A nanobody against PTS lactose/cellobiose transporter subunit IIA

The starting design is a 119-residue nanobody lying across a mostly helical face of its target, the PTS lactose/cellobiose transporter subunit IIA from Entomoplasmatales. All structures and changes in binding here are computed, not measured.

Target: MEKVSTIDISMQLIGISGDSKATALVAIKKAKSGDFDKAWELCNTAKEKLTEVHKIHAEIIQTEAAGKNYDINTLYIHAQDHFTSAMIINDLAENIIELYELNKK

Starting design: EVQLVESGGGVVQPGGSLRLSCAASGSFDSINIMAWYRQAPGKQRELVALILSDGFIYSADSVKGRFTISRVNAKDTVYLQMNSLRPEDTALYYCYMRIPSGDGSGPYWGQGTLVTVSS

Numbering is sequential along each chain, not by an antibody scheme. In CDR1, N32 hydrogen-bonds to the backbone of target I14, and I33 rests on target M11 and I14. In CDR2, L50, L52, F56 and Y58 together cover target I7, M11, I14, T74, L75 and H78, while D54 hydrogen-bonds to target H78 and H82. Framework Y37 and CDR3 Y96 meet target M11, and framework L47 meets target I7. R98 of CDR3 lies over target G15 and forms a salt bridge with target D19.

Each mutant is compared with the parent, the best design so far. Its edits carry forward only if it improves on that parent.

The mutant N32I/Y96I/S101K is predicted to be tolerated. I32 trades the backbone hydrogen bond for packing against target I14, G18 and D19. I96 loses target M11, and K101 gives up the serine's faint contacts. Gains and losses may cancel, or these contacts may matter little.

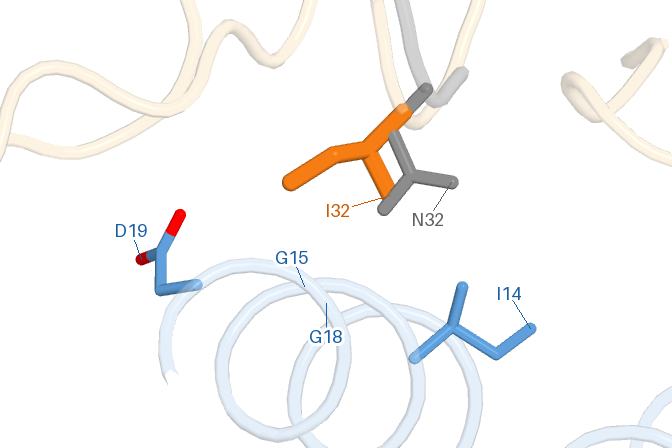
N32I near target I14, G18 and D19, with the old side chain gray, the new one orange and target residues blue. Only one of the repeated predictions is pictured each time, with dashes for its possible hydrogen bonds; the discussion ignores those that don't recur across predictions.

I33P/D54N/G104S is far less likely to bind, by the model. No reliable pose emerges, so its contacts are unknown. Proline could distort CDR1 beside target M11 and I14, and asparagine removes the charge facing the target histidines. G104 had no steady contact to lose.

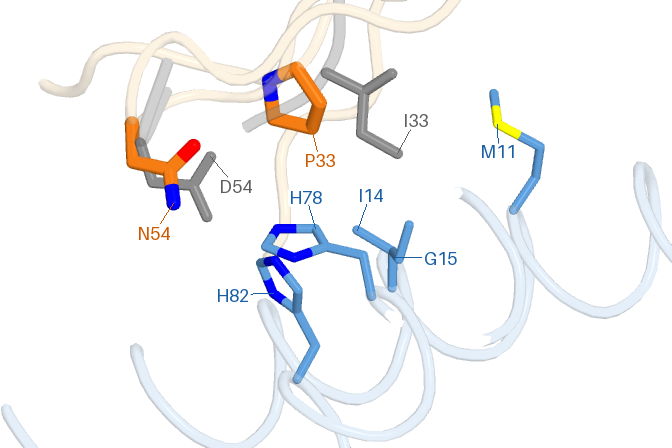
I33P and D54N laid onto the parent's pose, near target M11, I14, H78 and H82.

L50F/F56W/D103N is predicted to be severely damaging. F50 still meets target M11 and L75, but W56 loses target T74, and binder D54 loses its bond to target H82. Position 103 stays clear of the target. Two enlarged side chains may crowd CDR2 out of its fit.

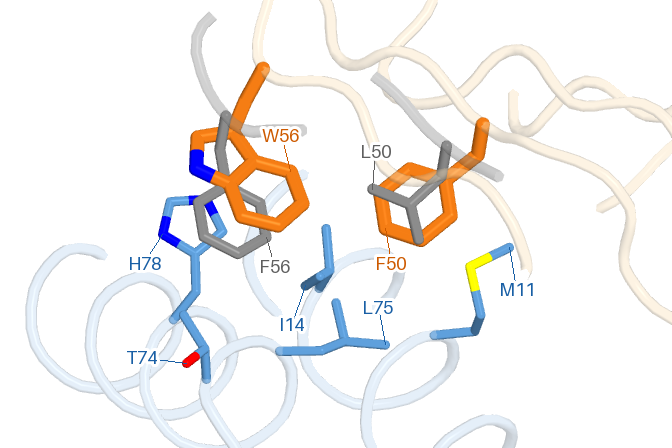
L50F and F56W near target M11, T74, L75 and H78.

By the model, Y58L/P100Y/G102S is less likely to bind. Y100 reaches target A22, T23 and V26 and hydrogen-bonds to T23, while S102 makes no steady contact. The shorter L58 keeps target L75 but loses target I7, and binder Y37 leaves target M11. These losses may outweigh the gain in CDR3.

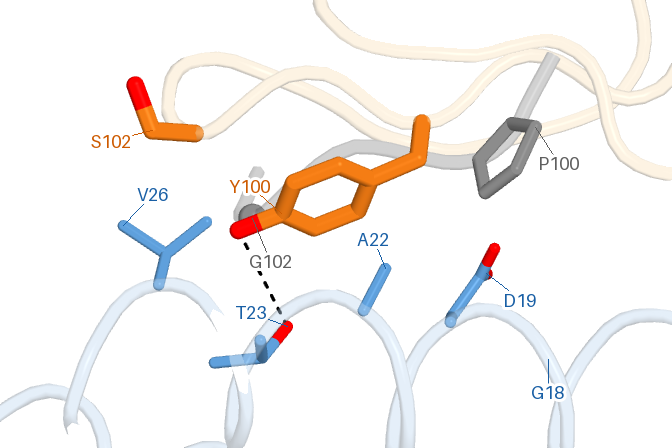
P100Y and G102S near target A22, T23 and V26.

For D54P/F56P/S101Q, the prediction is severe damage. The model cannot place this mutant with confidence. Two prolines remove the groups that engaged target T74, L75, H78 and H82, and may also bend CDR2. That seems a likelier cause than replacing the peripheral S101.

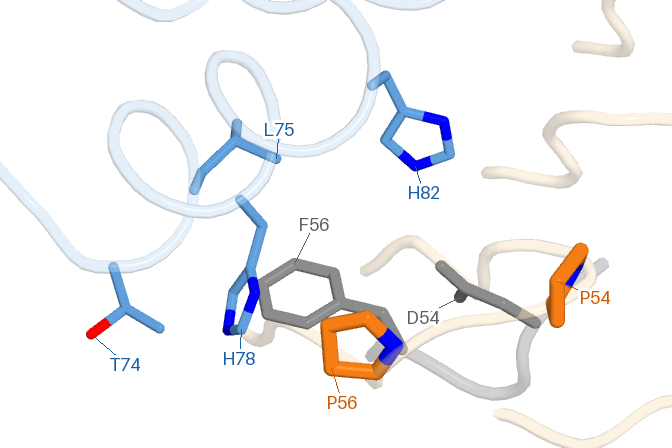
D54P and F56P near target T74, L75, H78 and H82.

N32D/I33K/Y96H is much less likely to bind, by the model. D32 and H96 make no steady contact, and K33 keeps target M11 but loses target I14. Binder Y37 and L50 also lose packing, although R98 gains a bond to the backbone of target G15. Charged and polar groups probably suit this nonpolar patch poorly.

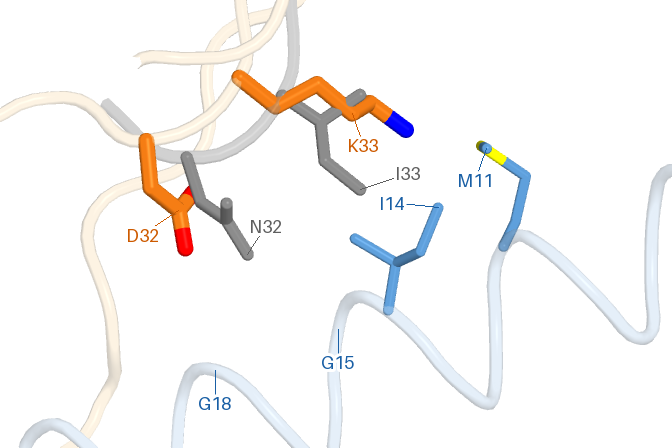
N32D and I33K near target M11 and I14.

D54G/R98A/D103E is predicted to be damaging. G54 cannot bond to target H78 and H82, and A98 loses both target G15 and the salt bridge to target D19. E103 only brushes the target. Two polar anchors disappear together, so their separate worth is unknown.

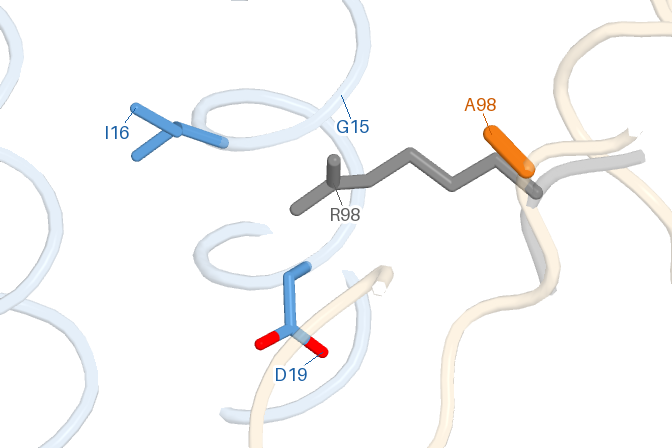
R98A near target G15, I16 and D19.

The model finds I33V/F56L/G102S less likely to bind. V33 loses target I14, and L56 keeps only target H78. Binder N32 loses its hydrogen bond, and Y37 and L50 leave target M11. S102 picks up target T23, but the smaller side chains at 33 and 56 apparently leave the nonpolar surface underfilled.

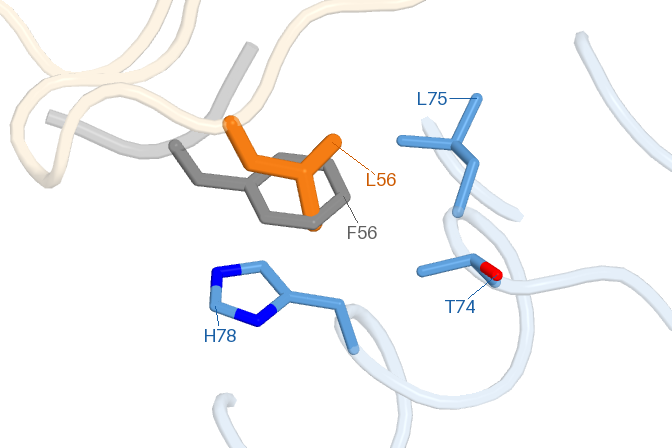
F56L near target T74, L75 and H78.

I99V is predicted to be tolerated. Either side chain only grazes target D19. Binder N32 loses its hydrogen bond and Y37 loses target M11, which suggests that neither contact is essential.

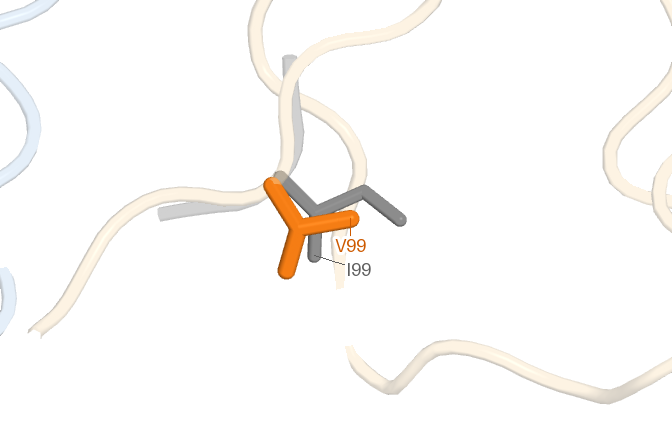
I99V, with no target residue close enough to draw.

P100Y is predicted to be advantageous, and the mutant becomes the parent. Proline only skimmed target G18, D19 and A22, whereas the tyrosine ring reaches along the helix to lie on target A22 and V26. Since the edit helps alone, the damage in Y58L/P100Y/G102S probably came from its companions.

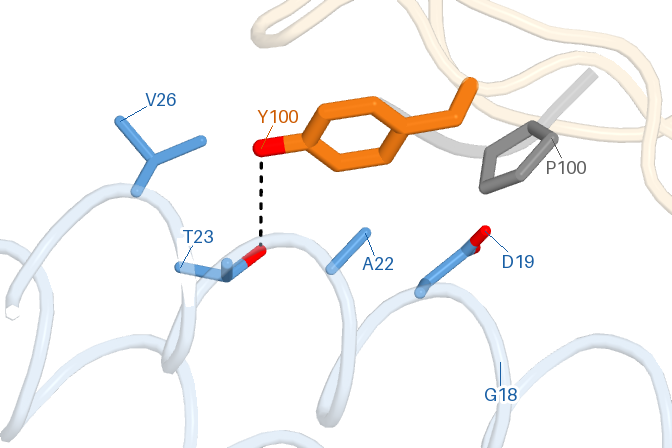
P100Y near target D19, A22 and V26.

L50V/R98H/Y100F is more likely to bind, by the model, and all three edits carry forward. The smaller V50 still covers target M11 and L75. H98 replaces the salt bridge with hydrogen bonds to target D19 and the backbone of target G15, packing against both. F100 shifts from target V26 toward D19 and T23, keeping A22. Close fit may matter more here than charge, though no edit is isolated.

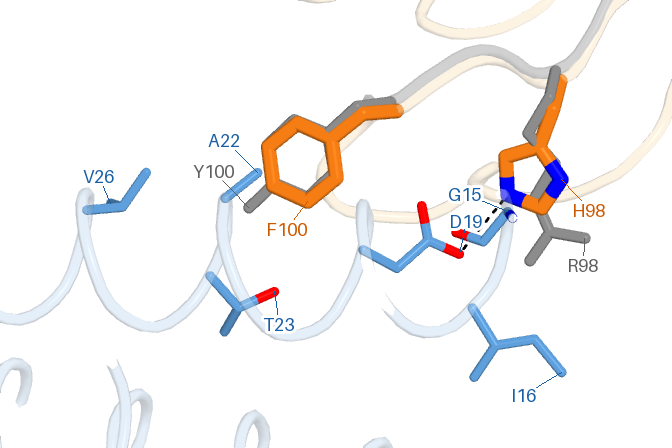
R98H and Y100F near target G15, D19, A22 and T23.

I33T/L52P/G106S is predicted to be damaging. T33 only grazes target M11 and I14, where isoleucine sat firmly on I14. P52 keeps target I14 but loses target H82. S106 makes no steady contact, and although binder S105 gains a bond to target D19, H98 loses its backbone bond. Thinner nonpolar cover around target I14 is a plausible cause.

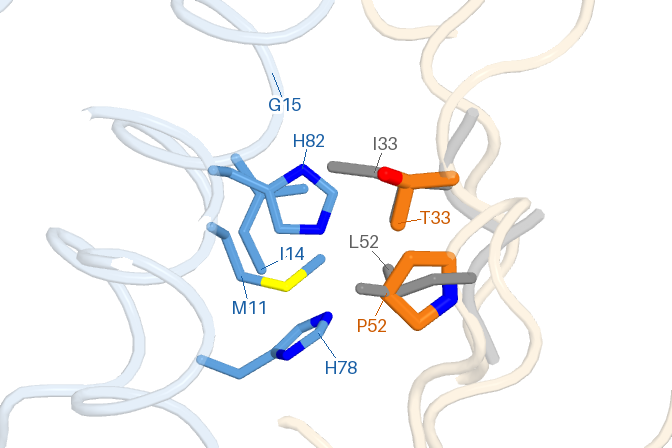
I33T and L52P near target M11, I14 and H82.

D54E/Y58V/F100I is less likely to bind, by the model. E54 preserves both histidine bonds, and binder N32 regains its backbone bond. However, V58 loses target I7 and N73, and I100 keeps only target A22. Branched aliphatic side chains seem to lack the reach of the rings they replace.

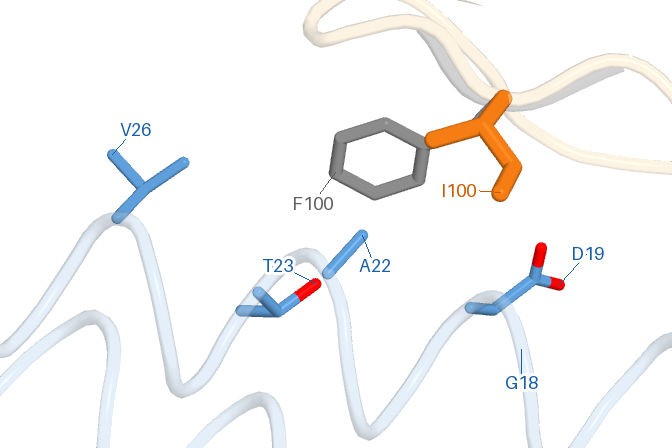
F100I near target D19, A22 and T23.

The prediction for L52I/H98W/F100Y is advantageous, making it the parent. W98 keeps both of the histidine's hydrogen bonds and extends its packing to target Q12 and I16. Y100 stays on target D19 and A22, and hydrogen-bonds to target T23. I52 keeps target I14 but loses H82, and binder N32 recovers its backbone bond. The broad indole plausibly suits the surface left open by target G15, which has no side chain, but the edits share the credit.

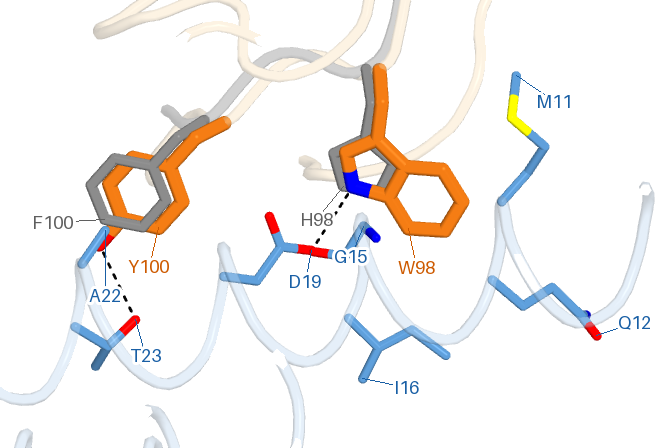
H98W and F100Y near target Q12, G15, I16, D19 and T23.

N32L is predicted to be tolerated. Leucine exchanges the bond to the backbone of target I14 for packing on target G18 and D19, while binder W98 loses target Q12. As with I32, nonpolar contact appears able to stand in for this bond.

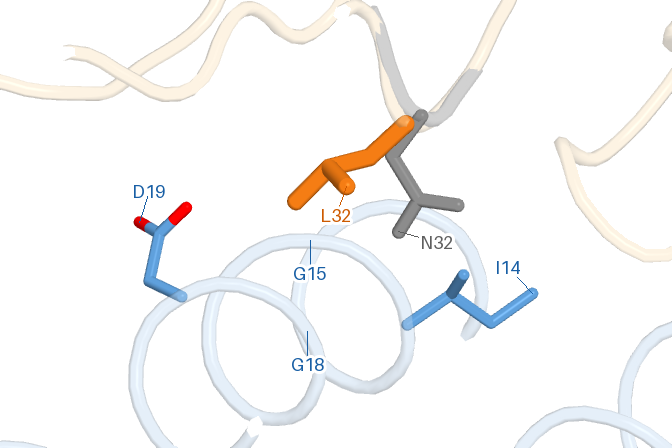
N32L near target I14, G18 and D19.

With F56D, the design is less likely to bind, by the model. Aspartate touches and hydrogen-bonds to target H78, but abandons target T74 and L75. This single edit suggests that a new polar bond does not repay the loss of the ring's nonpolar surface.

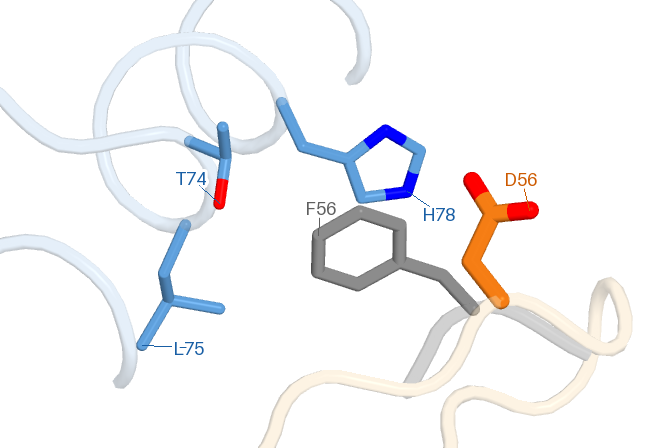
F56D near target T74, L75 and H78.

A35L/F56T/Y100R is predicted to be severely damaging. L35 in CDR1 presses on target M11, which alanine only brushed, while binder Y37 moves from M11 to target I7 and D8, suggesting crowding. T56 bonds to target H78 but loses T74 and L75, and R100 keeps only target A22. Binder N32 also loses its bond, and Y58 loses target N73.

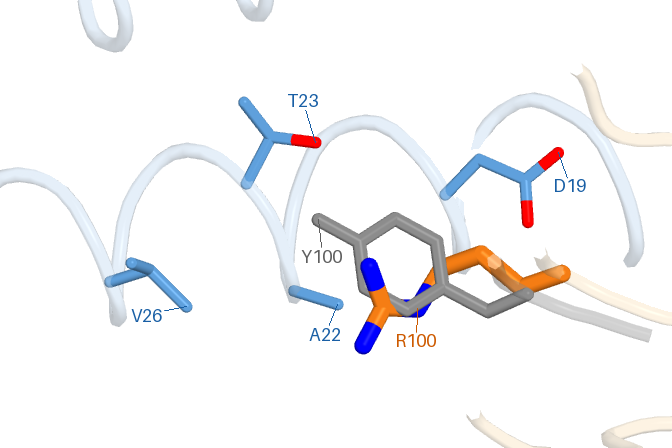
Y100R near target D19, A22 and T23.

The best design overall is the one produced by L52I/H98W/F100Y. It differs from the start by L50V/L52I/R98W/P100Y, has a confidently modelled interface, and is predicted to be far more likely to bind.

Final design: EVQLVESGGGVVQPGGSLRLSCAASGSFDSINIMAWYRQAPGKQRELVAVIISDGFIYSADSVKGRFTISRVNAKDTVYLQMNSLRPEDTALYYCYMWIYSGDGSGPYWGQGTLVTVSS

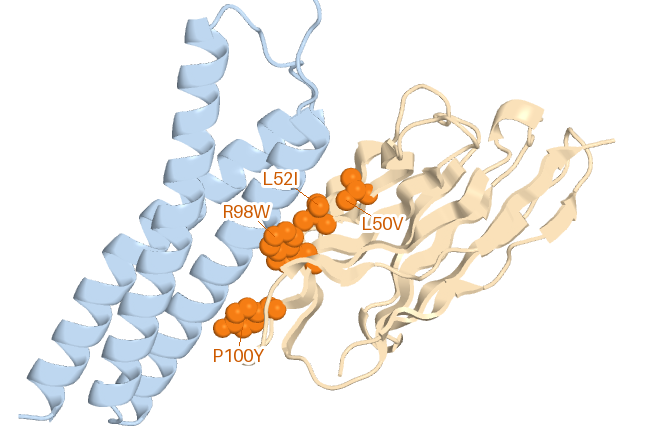
The final complex, with the target pale blue, the binder pale orange and side chains that differ from the start as orange spheres.

The predictions favor a binder that covers the target's nonpolar patch at M11, I14 and L75 with moderately sized aliphatic side chains: I33, V50 and I52. Beside these, they favor aromatic F56 over target T74, L75 and H78, and Y58 over target N73 and L75. An acidic residue at binder position 54 pairs with target H78 and H82, though its contribution is never isolated.

In CDR3, the predictions favor rings laid along the target helix. Position 98 suits a ring that can also donate a hydrogen bond, with tryptophan over target G15 and D19 in the best design. Position 100 suits tyrosine or phenylalanine over target A22, the clearest single gain. Binder positions 32 and 99 are more permissive.

The predictions argue against losing the ring at binder position 56. Less certainly, because the edits come in groups, they disfavor prolines in CDR1 and CDR2, polar or smaller residues at 33, extra bulk at 35, 50 or 56, and non-aromatic replacements at 58 and 100.